The target is a bacterial putative pre-16S rRNA nuclease.

Target sequence: MRVMALDVGERRIGVALSDPLGSFAQPHATVAVAGRRRDVERLAAIAREHQVEEVVVGLPLHLDGGEGEAARRARRLGGALAAALGCRVTYWDERLTTVQAERALLEGGVRRRRRKGVVDQVAAALILQAYLDSRAPEGLDDPEPRLP

Starting binder sequence: NEELEELEEELQKKLHKAMNEVTEIAQKILKEAEKKFREAQKEFGEDEEEKRRFREWKKRFKVGVILIHKPLELGVADKKDELREEFAKKQ

Here is the predicted structure of the unmutated complex.
Amino acid sequence: MRVMALDVGERRIGVALSDPLGSFAQPHATVAVAGRRRDVERLAAIAREHQVEEVVVGLPLHLDGGEGEAARRARRLGGALAAALGCRVTYWDERLTTVQAERALLEGGVRRRRRKGVVDQVAAALILQAYLDSRAPEGLDDPEPRLP
Amino acid sequence: NEELEELEEELQKKLHKAMNEVTEIAQKILKEAEKKFREAQKEFGEDEEEKRRFREWKKRFKVGVILIHKPLELGVADKKDELREEFAKKQ
């Protein structure tokens, strides 16, 4: 079961993919924002090419848990993508990951604008890995899967 | 510029191959670690604190593997810039 994760920003969308078993996240691509319809087309193409069965969309919530325009933008993109692919879309609270701290470190040493997409891809992978870890039974230690 | 595009595509393929190899090695390491942890739990009994420490190690290991991708991507980006500069001189 391959999962795709998105780090949705104003200018760029970072994309990460899991392995087919849904265990490891890997940075994959960065998509320049060009409008919801075109963004959905490009992201859906990636999802279909890699036989993605679930999409995780990071939600950039305010510290108090409230949703601002960035979170609403992410939700609108996720909803449109769910309709286009017919697959499950899950929203992941970015506060539940080390993405914020890691993003600052990742941006360190990245001075050129053309390189900022690398940060977005890695951030998407960190989001995806946190999601995969939260879903997985604690592998070795879980006596049985909770539900399929 | 067809030649430039072809060279950049080759670099991108090499990047993806290297990233995949890193992930595959990491998966093997993790699988072996999980196997050995299971064997120890069977032989010496389950210990909840050891389970917790192993889970934390796995999470940190996976994050570390993801972070290896940044220098790989930046290195390829630098190589692409070098190619673009060489082709600009020929133009």

Nothing here is measured: all structures and effects on binding are computed predictions.

In trial 1, the binder substitution K62R is predicted to compromise affinity for the target. Lys62, on helix 2, rests against target Phe24 and Gln129 and forms a salt bridge with target Asp133. Arginine keeps these interactions, but binder Ile66 loses contact with target Ala25, so the bulkier charged group may disturb nearby packing. The starting design remains the incumbent.

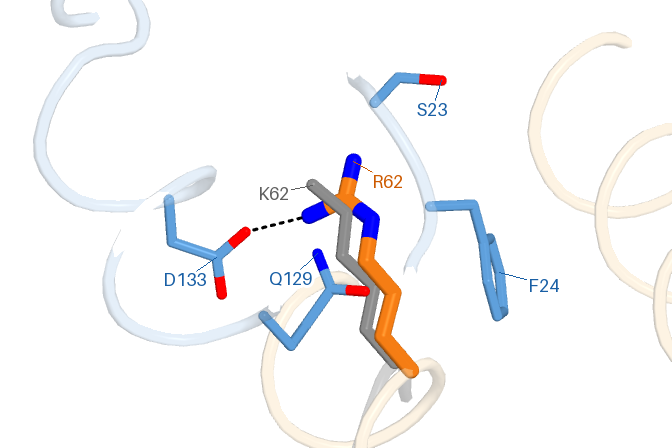
K62R beside target Phe24, Gln129 and Asp133, with the old side chain in gray, the new one in orange and target residues in blue. Only one of the repeated predictions is pictured each time, with dashes for its possible hydrogen bonds; the description keeps to bonds found in a majority of the models.

Trial 2 combines M19A, L67V and D78E, which together are harmful to modelled binding. On helix 1, Ala19 still meets target Gln26. On helix 2, Val67 grazes only target Leu106, whereas leucine also reaches target Glu102 and Val122. Glu78 lies against target Arg115 without the salt bridge that aspartate makes. Binder Leu74 gains target Val118, while binder Ile66 loses target Ala25. The missing charge pair is a plausible cost, but no substitution is isolated, and none is kept.

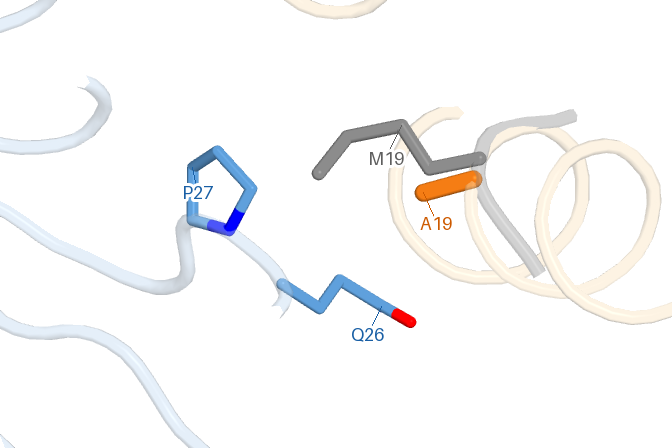
M19A with target Gln26 and Pro27.

In trial 3, the L67G variant's affinity is estimated to be far lower than the incumbent's. Binder Leu67 only brushes target Glu102, Leu106 and Val122, yet the glycine variant cannot be placed reliably on the target. Such light contacts do not explain so large a loss. Glycine favors a flexible backbone and may destabilize helix 2, which supplies much of the interface.

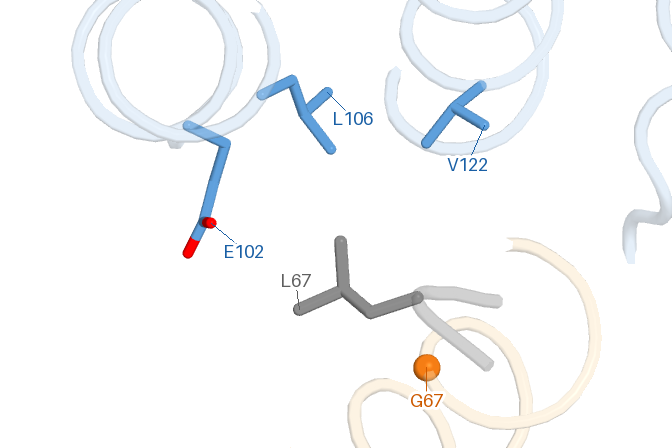
L67G laid onto the earlier design's pose, with target Glu102, Leu106 and Val122.

Trial 4 sets K70N against the incumbent: predicted binding is weaker. Binder Lys70, on helix 2, hydrogen-bonds to the backbone of target Leu106 and Gly108 and lies along target Leu106 and Val118. Asn70 touches target Leu106 and Val122 but makes neither hydrogen bond. The binder shifts, and its Leu74 meets target Val118. A short polar amide probably suits this largely nonpolar patch less well than lysine's long hydrocarbon stem, and lysine stays.

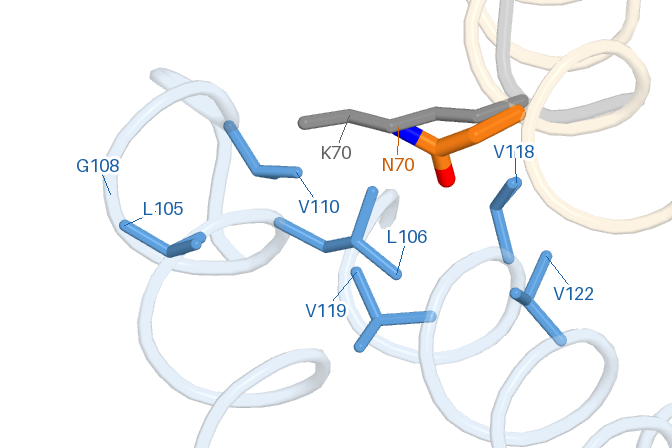
K70N with target Leu106, Gly108, Val118 and Val122.

In trial 5, the K51R, V63W and E73P substitutions are predicted to compromise affinity severely. All lie on helix 2, where Lys51 skims target Asp141, Val63 sits against target Leu126 and Glu73 contacts target Val118. The variant has no dependable bound arrangement and is dropped. Tryptophan may crowd a site that fits valine, and proline may distort the helix, but their effects cannot be separated.

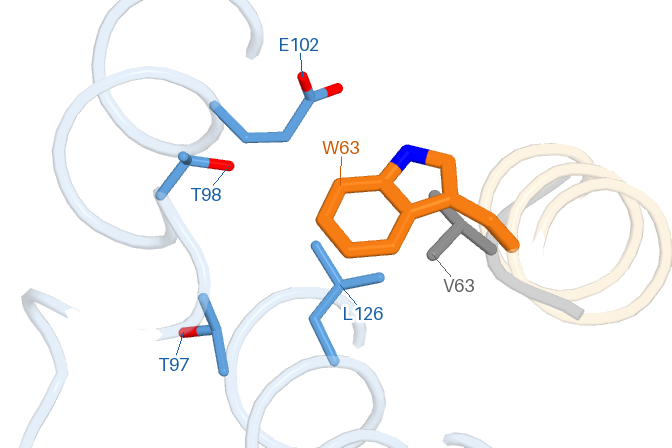
V63W with target Thr97, Thr98, Glu102 and Leu126.

Trial 6 introduces R38H, I66Y and D78N, a set that is very harmful to computed binding. In the incumbent, Arg38 on helix 1 lightly touches target Leu140, Ile66 nestles among target Ala25, Ala125, Leu126 and Gln129, and Asp78 pairs with target Arg115. No trustworthy complex emerges for the variant. Tyrosine may be too large for the isoleucine site, and asparagine removes the charge needed for the salt bridge, so either could contribute.

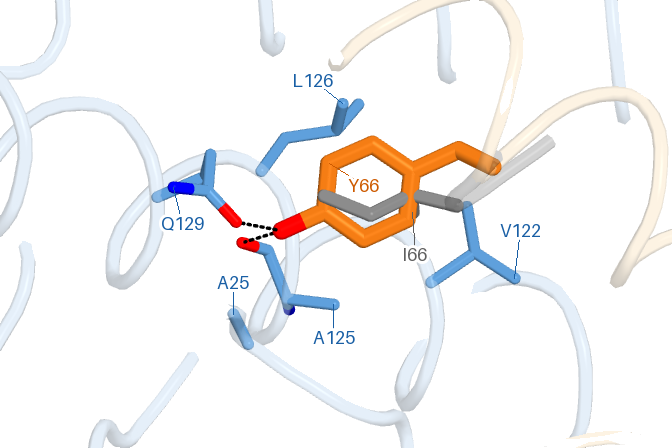
I66Y with target Ala25, Ala125, Leu126 and Gln129.

In trial 7, the E73M variant's affinity is estimated to be higher than the incumbent's. Binder Glu73 contacts only target Val118, whereas Met73 also reaches target Pro27 and Gln121. A flexible, uncharged side chain probably covers this mostly nonpolar surface without the cost of stripping water from a carboxylate. Nearby, binder Leu74 gains target Val118, binder Ala77 moves from target Arg115 to Arg114, and binder Lys80 also meets Arg114. The improvement comes even though binder Lys70 loses its hydrogen bonds to the target backbone. The E73M variant becomes the incumbent.

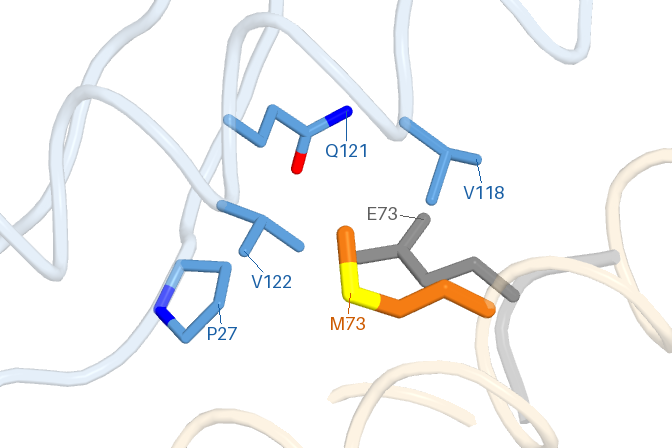
E73M with target Pro27, Val118, Gln121 and Val122.

Trial 8 compares R55T with the new incumbent: predicted binding is about equivalent. Binder Arg55, on helix 2, now leans on target Leu140, while the shorter threonine only grazes target Glu138 and Gly139. The binder resettles, so that its Lys70 regains a hydrogen bond to the backbone of target Leu106, its Ala77 returns from target Arg114 to Arg115, and its Lys80 leaves Arg114. These gains and losses may offset each other. The incumbent is unchanged.

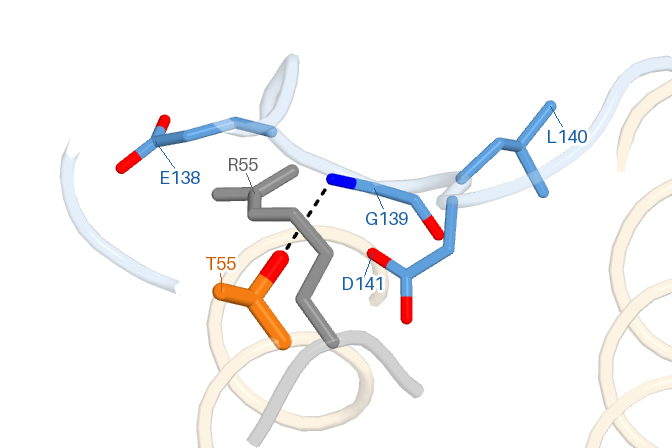
R55T with target Glu138, Gly139, Leu140 and Asp141.

In trial 9, M19E, R55K and R84I are together expected to compromise affinity greatly. Binder Met19 covers target Gln26 and Pro27, binder Arg55 contacts target Leu140, and binder Arg84, on helix 2, presses against the like-charged target Arg114. Although isoleucine would remove that repulsion, the variant's position on the target is unresolved, and it is discarded. A carboxylate in place of the nonpolar Met19 is a possible cause, but it is not tested alone.

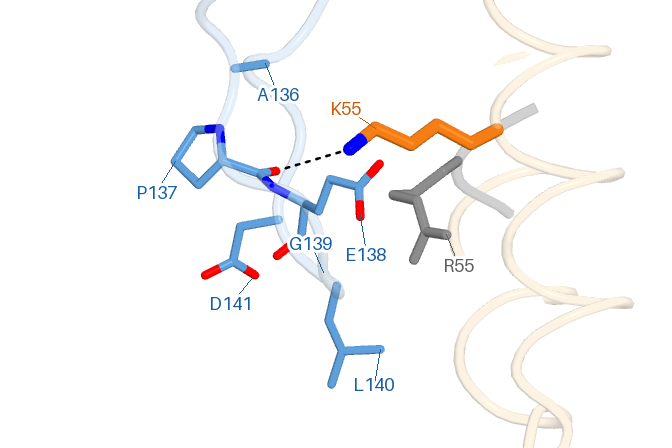
R55K with target Glu138, Gly139, Leu140 and Asp141.

In trial 10, E8K is very harmful to predicted binding. Binder Glu8, on helix 1, makes only glancing contact with target Arg114, and the lysine variant yields no reliable complex. Packing does not account for the result. Reversing the charge may repel this arginine-rich stretch of the target or upset charge pairing within the binder. Glutamate is retained.

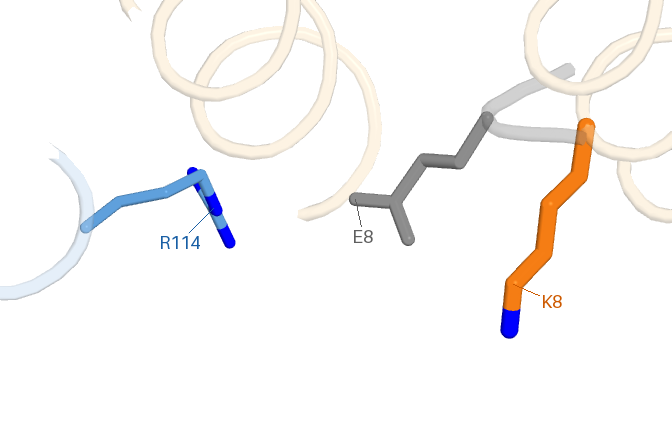
E8K laid onto the earlier design's pose, with target Arg114.

In trial 11, the affinity of the variant carrying Q27N, K70R and K80L is estimated to be close to the incumbent's. On helix 1, Asn27 preserves glutamine's hydrogen bond to target Asp19 and its contact with target Phe24. On helix 2, Arg70 stays against target Leu106 and adds a hydrogen bond to its backbone, Leu80 keeps lysine's contact with target Arg114, and Asp81 gains target Arg112. Each replacement does much the same job as the original, which may explain the even result. The set is not adopted.

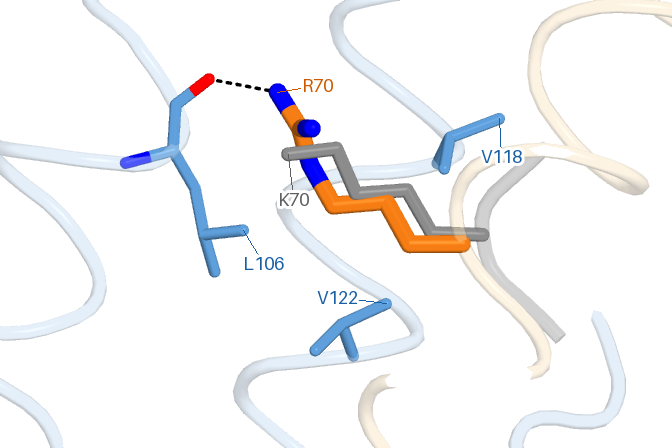
K70R with target Leu106, Val118 and Val122.

Trial 12 sets K59I against the incumbent: modelled binding is far weaker. Binder Lys59, on helix 2, lies against target Asp133, and the isoleucine variant has no well-defined binding mode. Although Lys59 forms no salt bridge there, its positive charge probably complements the acidic surface in a way that a branched hydrocarbon cannot. Lysine stays.

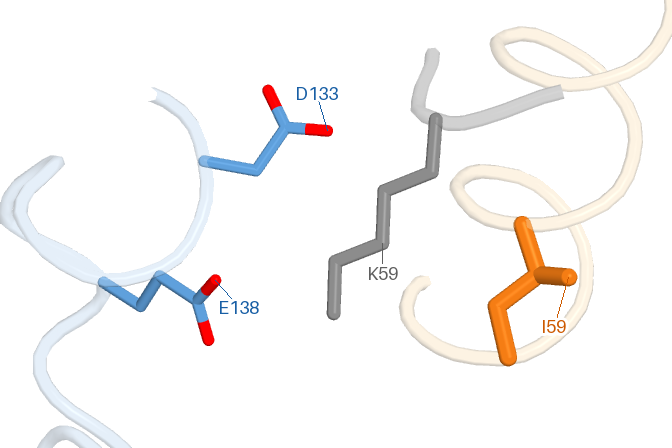
K59I laid onto the earlier design's pose, with target Asp133 and Glu138.

In trial 13, L74Q is predicted to compromise affinity sharply. Binder Leu74, on helix 2, packs against target Arg115 and Val118, whereas the glutamine variant cannot be positioned with confidence. Leucine suits both the valine and the hydrocarbon stem of the arginine, and a polar amide is probably costly to bury between them. The incumbent stands.

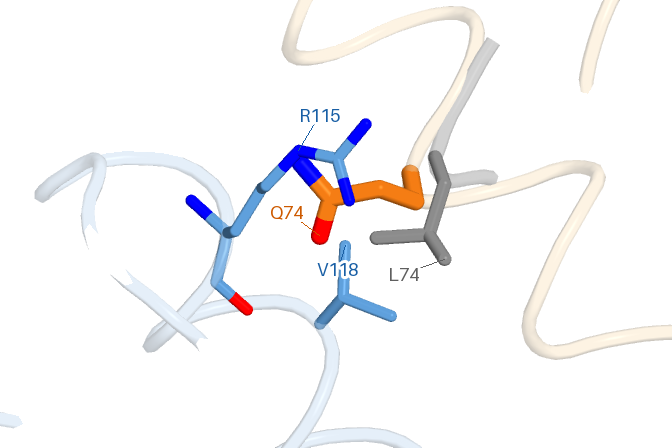
L74Q laid onto the earlier design's pose, with target Arg115 and Val118.

Trial 14 combines N20D, A26G and R55T, which together are beneficial to computed binding. On helix 1, Asp20 keeps asparagine's hydrogen bond to target Gln26, while Gly26 gives up most of alanine's contact with target Phe24. On helix 2, Thr55 loses target Leu140 and just reaches target Gly139. Binder Lys70 regains its hydrogen bond to the backbone of target Leu106, and binder Phe61 loses target Phe24.

These contacts do not readily explain the gain. Aspartate may accept a stronger hydrogen bond, and R55T alone is about neutral in trial 8, which points to the helix 1 substitutions or to a joint effect. All three join E73M in the new incumbent.

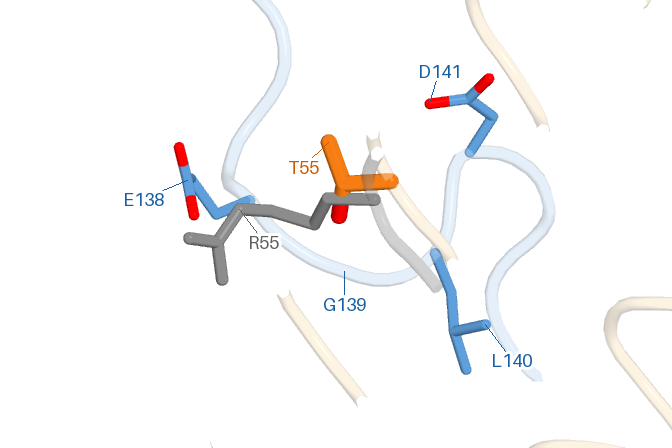
R55T with target Glu138, Gly139, Leu140 and Asp141.

In trial 15, the variant with K70M, L74A and D81E has an estimated affinity close to the incumbent's. Binder Met70 cannot make lysine's hydrogen bond but spreads across target Leu106, Val118 and Val122. Binder Ala74 keeps target Arg115 and loses Val118, while binder Glu81 touches target Arg114 without aspartate's salt bridges to Arg114 and Arg115. Binder Met73 also gains target Val122. The added nonpolar packing may compensate for the lost interactions. None of the substitutions is carried forward.

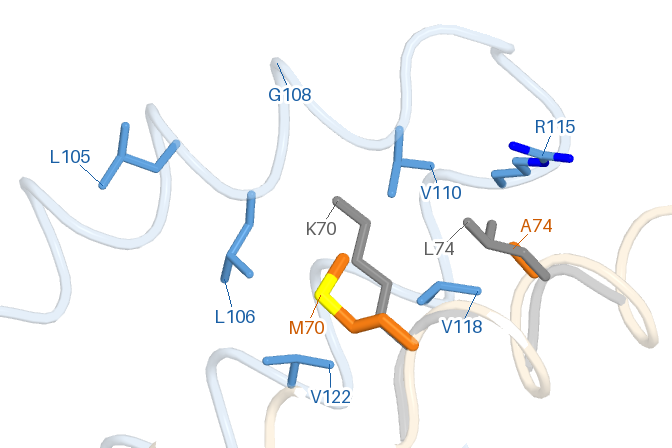
K70M and L74A with target Leu106, Arg115, Val118 and Val122.

Trial 16 compares the combination of F37H, H69L and K70F with the incumbent: predicted binding is about equivalent. On helix 1, His37 loses phenylalanine's faint contact with target Leu140. On helix 2, Leu69 retains target Pro27 but not Gln26, and Phe70 trades lysine's hydrogen bond for broad contact with target Leu106, Val110, Val118, Val119 and Val122. Binder Met73 gains target Val122, and binder Met19 loses target Pro27. The nonpolar patch appears to accommodate an aromatic ring, though losses elsewhere may cancel any benefit. The incumbent is kept.

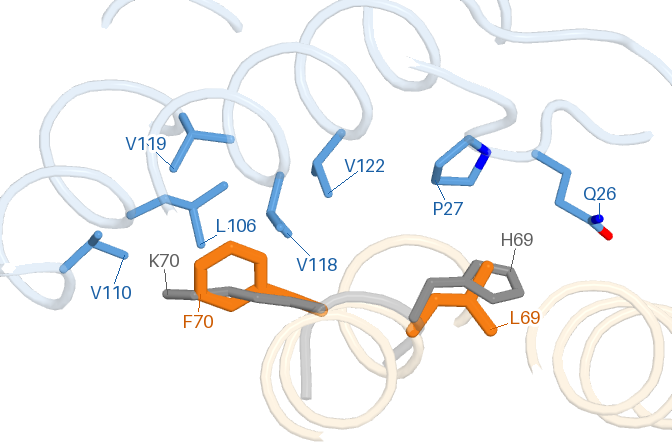
K70F and H69L with target Gln26, Pro27, Leu106, Val110, Val118 and Val122.

The best design is that of trial 14, which carries N20D, A26G, R55T and E73M. It is predicted to bind far better than the starting design, and its interface is modelled with confidence.

Final binder sequence: NEELEELEEELQKKLHKAMDEVTEIGQKILKEAEKKFREAQKEFGEDEEEKRRFTEWKKRFKVGVILIHKPLMLGVADKKDELREEFAKKQ

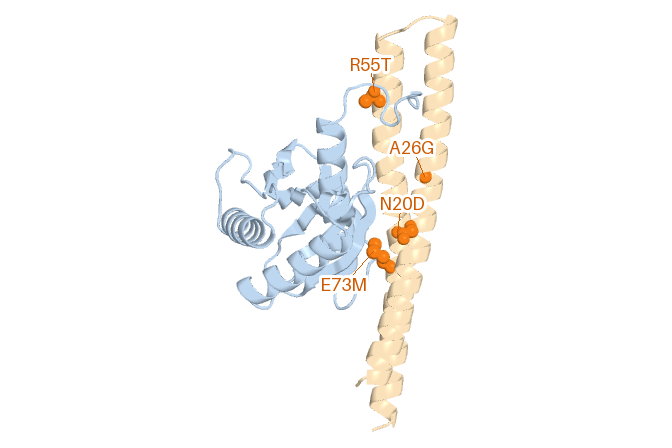
The whole final complex, with the target in pale blue, the binder in pale orange and the side chains that differ from the start as orange spheres.

For this target, the predictions favor a binder with a nonpolar stripe along helix 2. Binder Val63 and Ile66 cover target Leu126, while binder Met73 and Leu74 cover target Val118. Methionine in place of glutamate at position 73 is the only gain traced to a single substitution. Position 70, facing target Leu106, appears to need a large side chain with ample hydrocarbon: lysine serves, and arginine, methionine and phenylalanine are tolerated within combinations. On helix 1, binder Met19, Thr23 and Leu30 pack around target Phe24, Gln26 and Pro27, while binder Asp20, Thr23 and Gln27 supply hydrogen bonds to target Gln26 or Asp19.

Around this core, the predictions favor complementary charge. Binder Lys58, Lys59 and Lys62 face target Asp133 or Asp141, and binder Glu8, Asp78 and Asp81 face target Arg114 or Arg115. Binder position 55 accepts either arginine or threonine. The binder substitutions predicted to be worth avoiding are lysine at 8, isoleucine at 59, glycine at 67 and glutamine at 74, and less severely arginine at 62 and asparagine at 70. Glutamate at 19, large aromatics at 63 or 66, proline at 73 and replacement of Asp78 are also suspect, although each appears only alongside other substitutions.